The target is a CHAP domain-containing protein from Runella: METCDIANDLEQYGSLKNGSKVVIDKKKDEGSCWEFVEMALREKGYQNHEKGGLGDLYVWGAPVDERLIKTGDILQFYKHEYKLKNGTRSKRGPLHTAIVSSYNDDRSIVRVWEQHVTKPSRVVRNKVYLKATGDCEEVIGEVKAFRPVKRLR

The starting design is a 93-residue minibinder: QIITEETMRMFLSALLHVVQYRNMADNLEDTAEFLRAKGASPEEIREEQKKIVRKYGKKAVEYLGLDLDMDDDENAERFYDFIMKEIERRQNQ

Computed backbone of the complex, before any changes:
């Protein structure tokens, strides 16, 4: 049974932090998107991110095909935008990182836990289109997915 | 033969425990939103949402190891009504 999973600890971390600001460095106190994800990885015992080359800005774990995204996976957005038929636009760019909370069958729609998309910055849950479907007429930019890897200890 | 209140609460608990509740609830919402935008009737929306609830009900049956037929219309109707009420309750908290 592929989709009957044990509750995911990274998704639970996002849910626990809902409405709070997560920072690594109190002096900067910005609450950036990647700080939330990095702290989730640290607190739940996963390996840290790695910087990629020019074409891979951040690597958050084992690469995952976008059609196989699951709850707890990390999405790295690059210039991601979508446009709804009613004219509404949403941008997660030029760089953005989030934790998958839920997904539909063809992975055209996810909900994510993310930070640095509100003022003031706080962890929130939002719907994100990954492919044009339903009321979403266009999606541009890139999204890479990663499955966090537990630290060996 | 008839799904009991206890069995429906077991299903809810199973879905909440394995993160499937959020997938189900979000898929139900997106389906309704999409169909309303296309002018679908409430009955059409209900029928499509029942397919989603039946899918997750079958997963719950499998996870719990129950011998319960989610393709039975009465069971599916009771489970659908229970789930939709629970979603509304949780949104209102």
């Amino acid at each position: 049974m592929e989709t009957c999973d044990i509750a995911n600890d990274l998704e639970q971390y996002g849910s626990l932090k809902n409405g709070s600001k997560v920072v690594i460095d109190k002096k900067k106190d910005e609450g950036s998107c990647w700080e939330f994800v990095e702290m989730a990885l640290r607190e739940k015992g996963y390996q840290n991110h790695e910087k990629g080359g020019l074409g891979d800005l951040y690597v958050w774990g084992a690469p995952v095909d976008e059609r196989l995204i699951k709850t707890g996976d990390i999405l790295q957005f690059y210039k991601h935008e979508y446009k709804l038929k009613n004219g509404t636009r949403s941008k997660r760019g030029p760089l953005h990182t989030a934790i998958v909370s839920s997904y539909n069958d063809d992975r055209s729609i996810v909900r994510v836990w993310e930070q640095h998309v509100t003022k003031p910055s706080r962890v929130v849950r939002n719907k994100v289109y990954l492919k044009a479907t339903g009321d979403c007429e266009e999606v541009i930019g890139e999204v890479k997915a990663f499955r966090p890897v537990k630290r060996l200890r | 033969q008839i799904i009991t209140e206890e069995t429906m609460r077991m299903f809810l608990s199973a879905l909440l425990h394995v993160v499937q509740y959020r997938n189900m609830a979000d898929n139900l919402e997106d389906t309704a939103e999409f169909l309303r935008a296309k002018g679908a009737s409430p009955e059409e929306i209900r029928e499509e949402q029942k397919k989603i609830v039946r899918k997750y009900g079958k997963k719950a049956v499998e996870y719990l190891g129950l011998d319960l037929d989610m393709d039975d219309d009465e069971n599916a109707e009771r489970f659908y009504d229970f789930i939709m009420k629970e979603i509304e309750r949780r949104q209102n908290q």

The site combines a target helix carrying Cys4, Ala7, Asn8 and Glu11 with strands and loops bearing Thr71, Ser101 through Asp105, and the positively charged Arg111, Arg125 and Lys127. The binder meets it mainly through its second helix and the loop just before it. All structures and binding outcomes here are computational predictions, and none has been measured. Each round modifies the parent, the best design so far.

The first round, Asp30Arg + Glu33Ile, is predicted to weaken binding sharply. In the parent's second helix, Asp30 forms salt bridges with target Arg111 and Lys127, and Glu33 also pairs with Lys127. The variant has no reliable docked position, plausibly because it removes both acids and brings a positive charge to a positive patch.

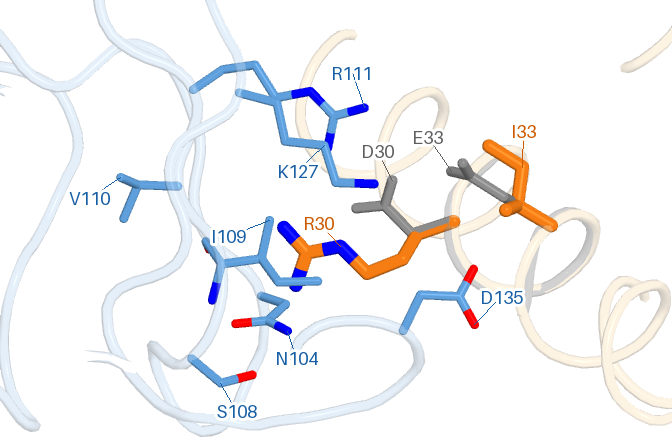
Asp30Arg + Glu33Ile overlaid on the parent's pose near target Arg111 and Lys127, with old side chains gray, new ones orange and target residues blue. Dashes in these pictures mark polar contacts in a single prediction; the text goes by what most predictions agree on, which may be fewer bonds.

With Asn23Thr + Thr31Ala + Phe34Glu, all in the second helix, predicted binding is stronger. Asn23 lay against target Ser102 and Tyr103 and hydrogen-bonded to the latter's backbone, whereas threonine only brushes that area. Glu34 loosens the contact with target Gly134, and position 31 makes no lasting contact either way. Binder Val18 gains target Cys4, while binder His17 loses a backbone hydrogen bond to Ala7. These contacts do not readily explain the gain, but the trio becomes the parent.

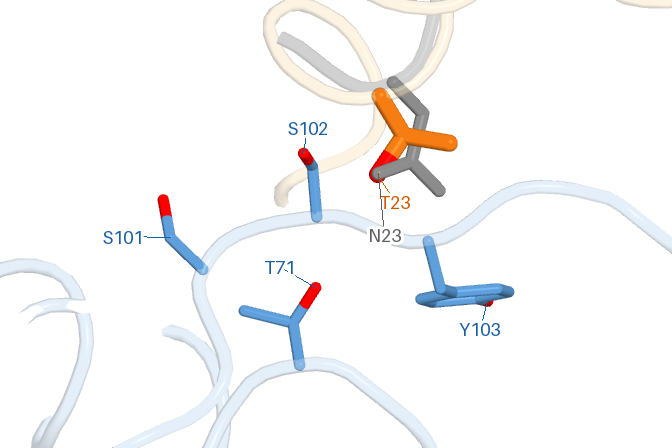
Asn23Thr beside target Thr71, Ser101, Ser102 and Tyr103.

Ala37Trp is predicted to be very damaging. The alanine, far along the second helix, grazes target Asp135, and tryptophan finds no stable partner. Binder Glu33 ends up near the like-charged Asp135, which may contribute, though the size of the loss is hard to explain.

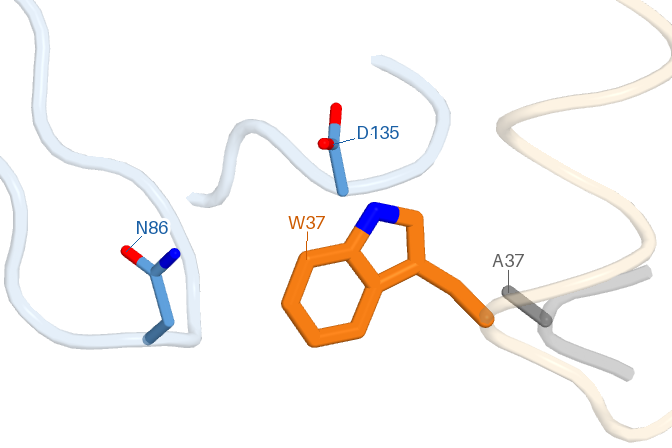
Ala37Trp with target Asn86 and Asp135.

Predicted affinity is much lower for Gln20Asn + Tyr63Phe. Gln20, at the start of the second helix, only skims target Tyr103, while asparagine hydrogen-bonds to Asp5, Thr71 and the Ser101 backbone. Position 63, in the third helix, stays off the interface. The binder shifts, and its Val18 and Val19 lose their hold on target Cys4, Ala7 and Asn8. New hydrogen bonds may be a poor trade when they come with a displaced pose.

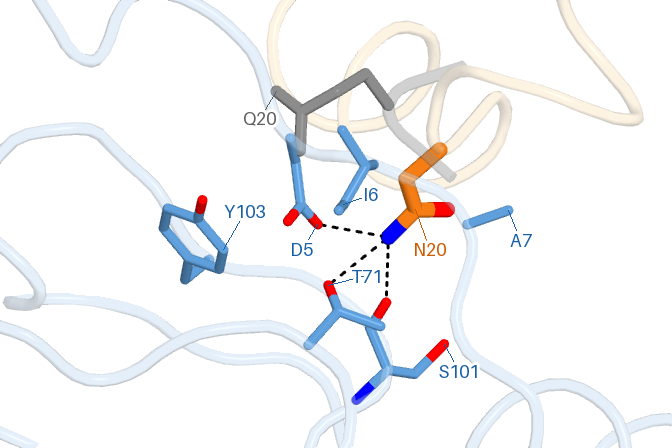
Gln20Asn among target Asp5, Ala7, Thr71, Ser101 and Tyr103.

Val19Gly + Thr23Glu is predicted to diminish binding greatly. The parent's loop residue Val19 rests on target Ala7, Asn8 and Glu11, and Thr23 sits lightly by Ser102 and Tyr103. No dependable complex emerges. Glycine may leave the loop too flexible, or glutamate may be too long and too charged for its spot.

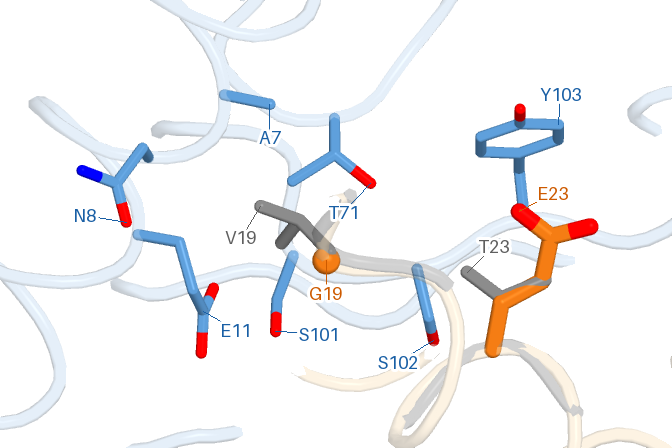
Val19Gly + Thr23Glu overlaid on the parent's pose, near target Ala7, Asn8, Glu11, Ser102 and Tyr103.

Arg22Asp makes predicted binding far weaker. Arg22, early in the second helix, forms a salt bridge with target Glu11 while lying against the like-charged Arg125. Aspartate might suit Arg125, but it would also confront Glu11 with another acid, a possible reason the model cannot place this variant with confidence.

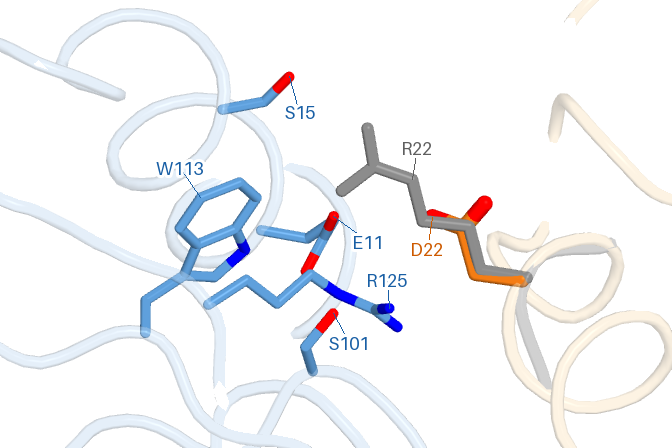
Arg22Asp overlaid on the parent's pose, with target Glu11 and Arg125.

The next round, Asn27Lys, is predicted to weaken binding severely. Asn27 nestles against target Asn104 from the middle of the second helix, and with lysine the docking becomes uncertain. A long, positive side chain probably fits poorly where a compact, neutral one sat.

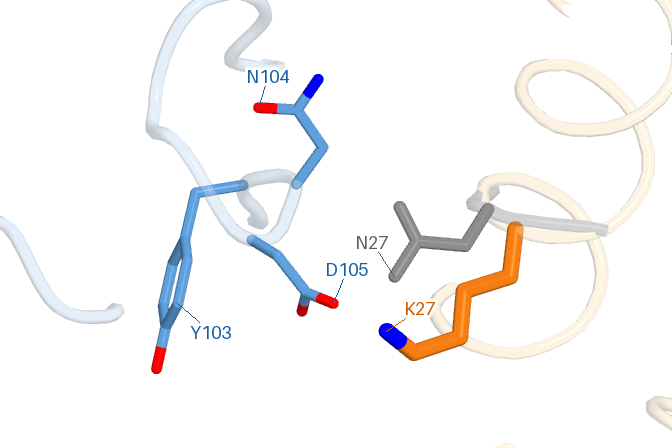
Asn27Lys next to target Tyr103, Asn104 and Asp105.

For Asp26Asn, predicted affinity is far lower. Binder Asp26 hydrogen-bonds to target Ser102 and forms salt bridges with Arg111 and Arg125. Asparagine keeps nearly the same shape but drops the charge, and no convincing pose remains. This lone replacement strongly suggests that the negative charge matters.

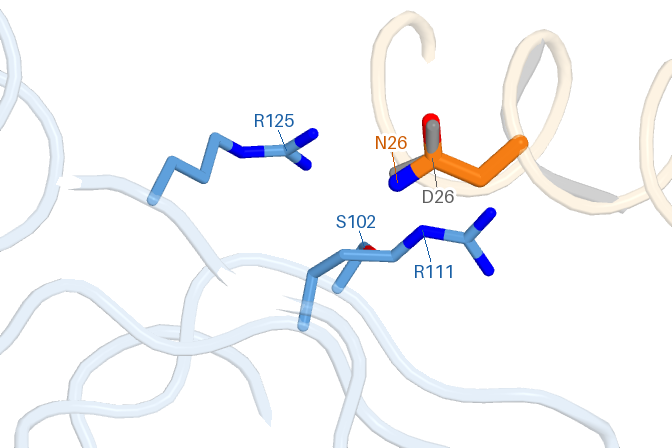
Asp26Asn overlaid on the parent's pose, facing target Ser102, Arg111 and Arg125.

Gln20Glu + Asp30Phe is predicted to be tolerated, with essentially no change. Glu20 skims target Tyr103 just as glutamine did. Phe30 gives up the salt bridges and instead lies against target Asn104, Ile109, Arg111 and Lys127. Binder Asp26 also settles against Ser102, while Val18 leaves Cys4. An aromatic ring can pack along the hydrocarbon parts of basic side chains, which may compensate for the lost charge. The parent is kept.

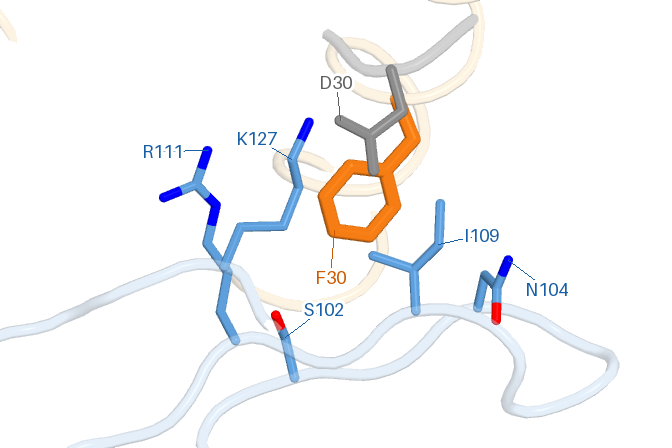
Asp30Phe with target Asn104, Ile109, Arg111 and Lys127.

Val18Ala + Asn27Glu + Glu29Met is predicted to be highly damaging. In the parent, Val18 at the end of the first helix touches target Cys4, Asn27 meets Asn104, and Glu29 grazes Arg111. The variant cannot be docked reliably. The blame cannot be divided, although this is again a long, charged residue at position 27.

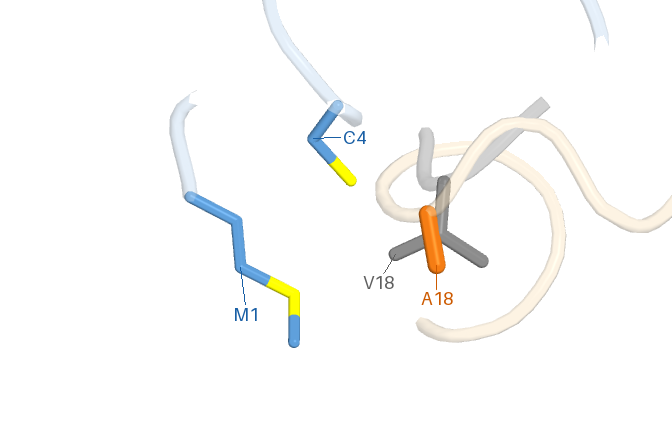
Val18Ala near target Met1 and Cys4.

Predicted binding is also much weaker with Arg22Tyr + Glu29Trp. The replacements remove Arg22's pairing with target Glu11 and Glu29's light touch on Arg111, and the binder finds no clear placement. Either large ring could be too bulky here.

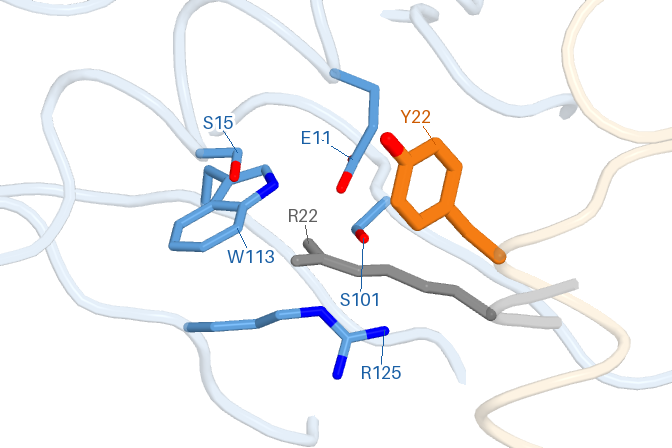
Arg22Tyr among target Glu11, Ser15, Ser101, Trp113 and Arg125.

Gln20Leu is predicted to boost binding. Leucine makes only the same glancing contact with target Tyr103, but binder Val19 now reaches Thr71 and Asp26 sits against Ser102. Leucine favors helices, so it may help by steadying the start of the second helix and seating its neighbors. This variant becomes the parent.

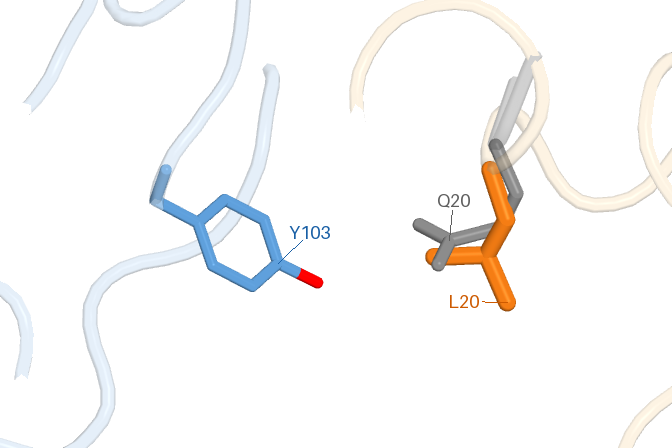
Gln20Leu beside target Tyr103.

Asp26Gln + Asp30Gln is predicted to diminish binding drastically. Neutral amides cannot form the aspartates' salt bridges with target Arg111, Arg125 and Lys127, and the modelled pose is no longer trustworthy. Given the result for Asp26Asn, losing the charge at position 26 could be enough to account for this.

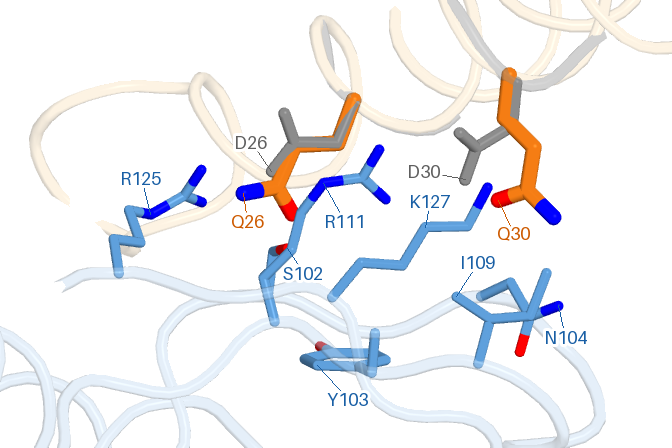
Asp26Gln + Asp30Gln overlaid on the parent's pose, with target Ser102, Arg111, Arg125 and Lys127.

With Arg22His + Asp26Ser, predicted affinity is far lower. The parent's salt bridges from Arg22 to target Glu11 and from Asp26 to Arg111 and Arg125 give way to an unresolved pose. Since the Asp26 charge is gone again, this says little about histidine itself.

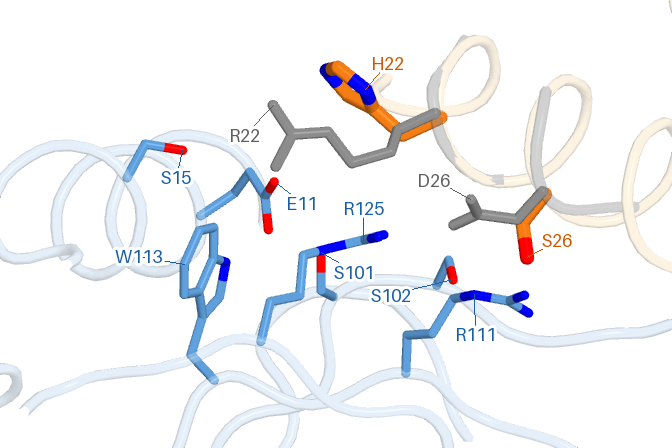
Arg22His + Asp26Ser overlaid on the parent's pose, near target Glu11, Ser102, Arg111 and Arg125.

Val19Ala + Arg22Leu is predicted to strengthen binding. Ala19 keeps the contact with target Thr71 but lets go of Ala7 and Asn8. Leu22 leans on Glu11 without a salt bridge and no longer puts a positive charge beside Arg125. Relief of that repulsion may outweigh the lost pairing, though neither replacement is tested alone. Both are kept.

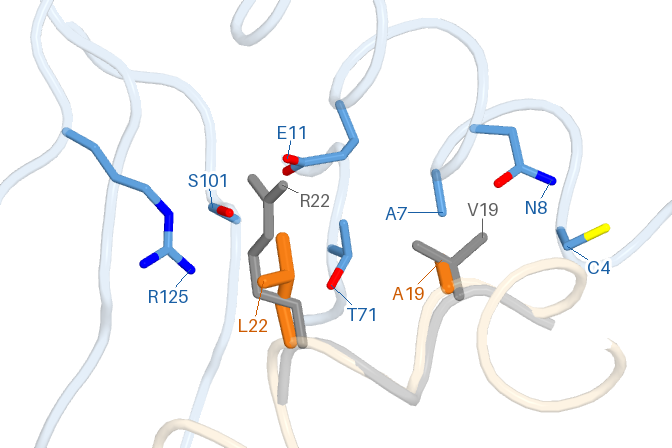
Val19Ala + Arg22Leu with target Ala7, Asn8, Glu11, Thr71 and Arg125.

That variant is the best overall, with a confidently modelled interface and far stronger predicted binding than the start. It carries Val19Ala + Gln20Leu + Arg22Leu + Asn23Thr + Thr31Ala + Phe34Glu: QIITEETMRMFLSALLHVALYLTMADNLEDAAEELRAKGASPEEIREEQKKIVRKYGKKAVEYLGLDLDMDDDENAERFYDFIMKEIERRQNQ

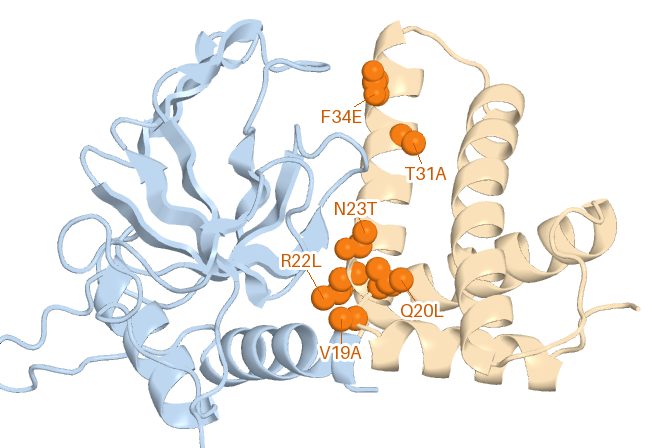
The final complex, with the target pale blue, the binder pale orange and side chains that differ from the start as orange spheres.

Against this target, the predictions favor a helix that turns acidic side chains toward Arg111, Arg125 and Lys127. Binder Asp26 is the clearest requirement, as every variant lacking it fares badly. Asp30 and Glu33 extend the charge pairing, though phenylalanine at 30 appears acceptable, at least alongside Glu20. From the third helix, binder Lys55 keeps its salt bridge to target Asp105, a contact no round tests.

Elsewhere, the predictions favor modest, uncharged side chains on the binder: alanine at 19 against target Thr71, leucine at 20, leucine at 22 against Glu11, threonine at 23 against Ser102 and Tyr103, and asparagine at 27 against Asn104 and the Tyr103 backbone. They argue against neutralizing position 26, or placing aspartate at 22, lysine at 27 or tryptophan at 37. Arginine at 30, glycine at 19, asparagine at 20, glutamate at 23 or 27 and large rings at 22 or 29 are also suspect, although each appears only in combination with other replacements.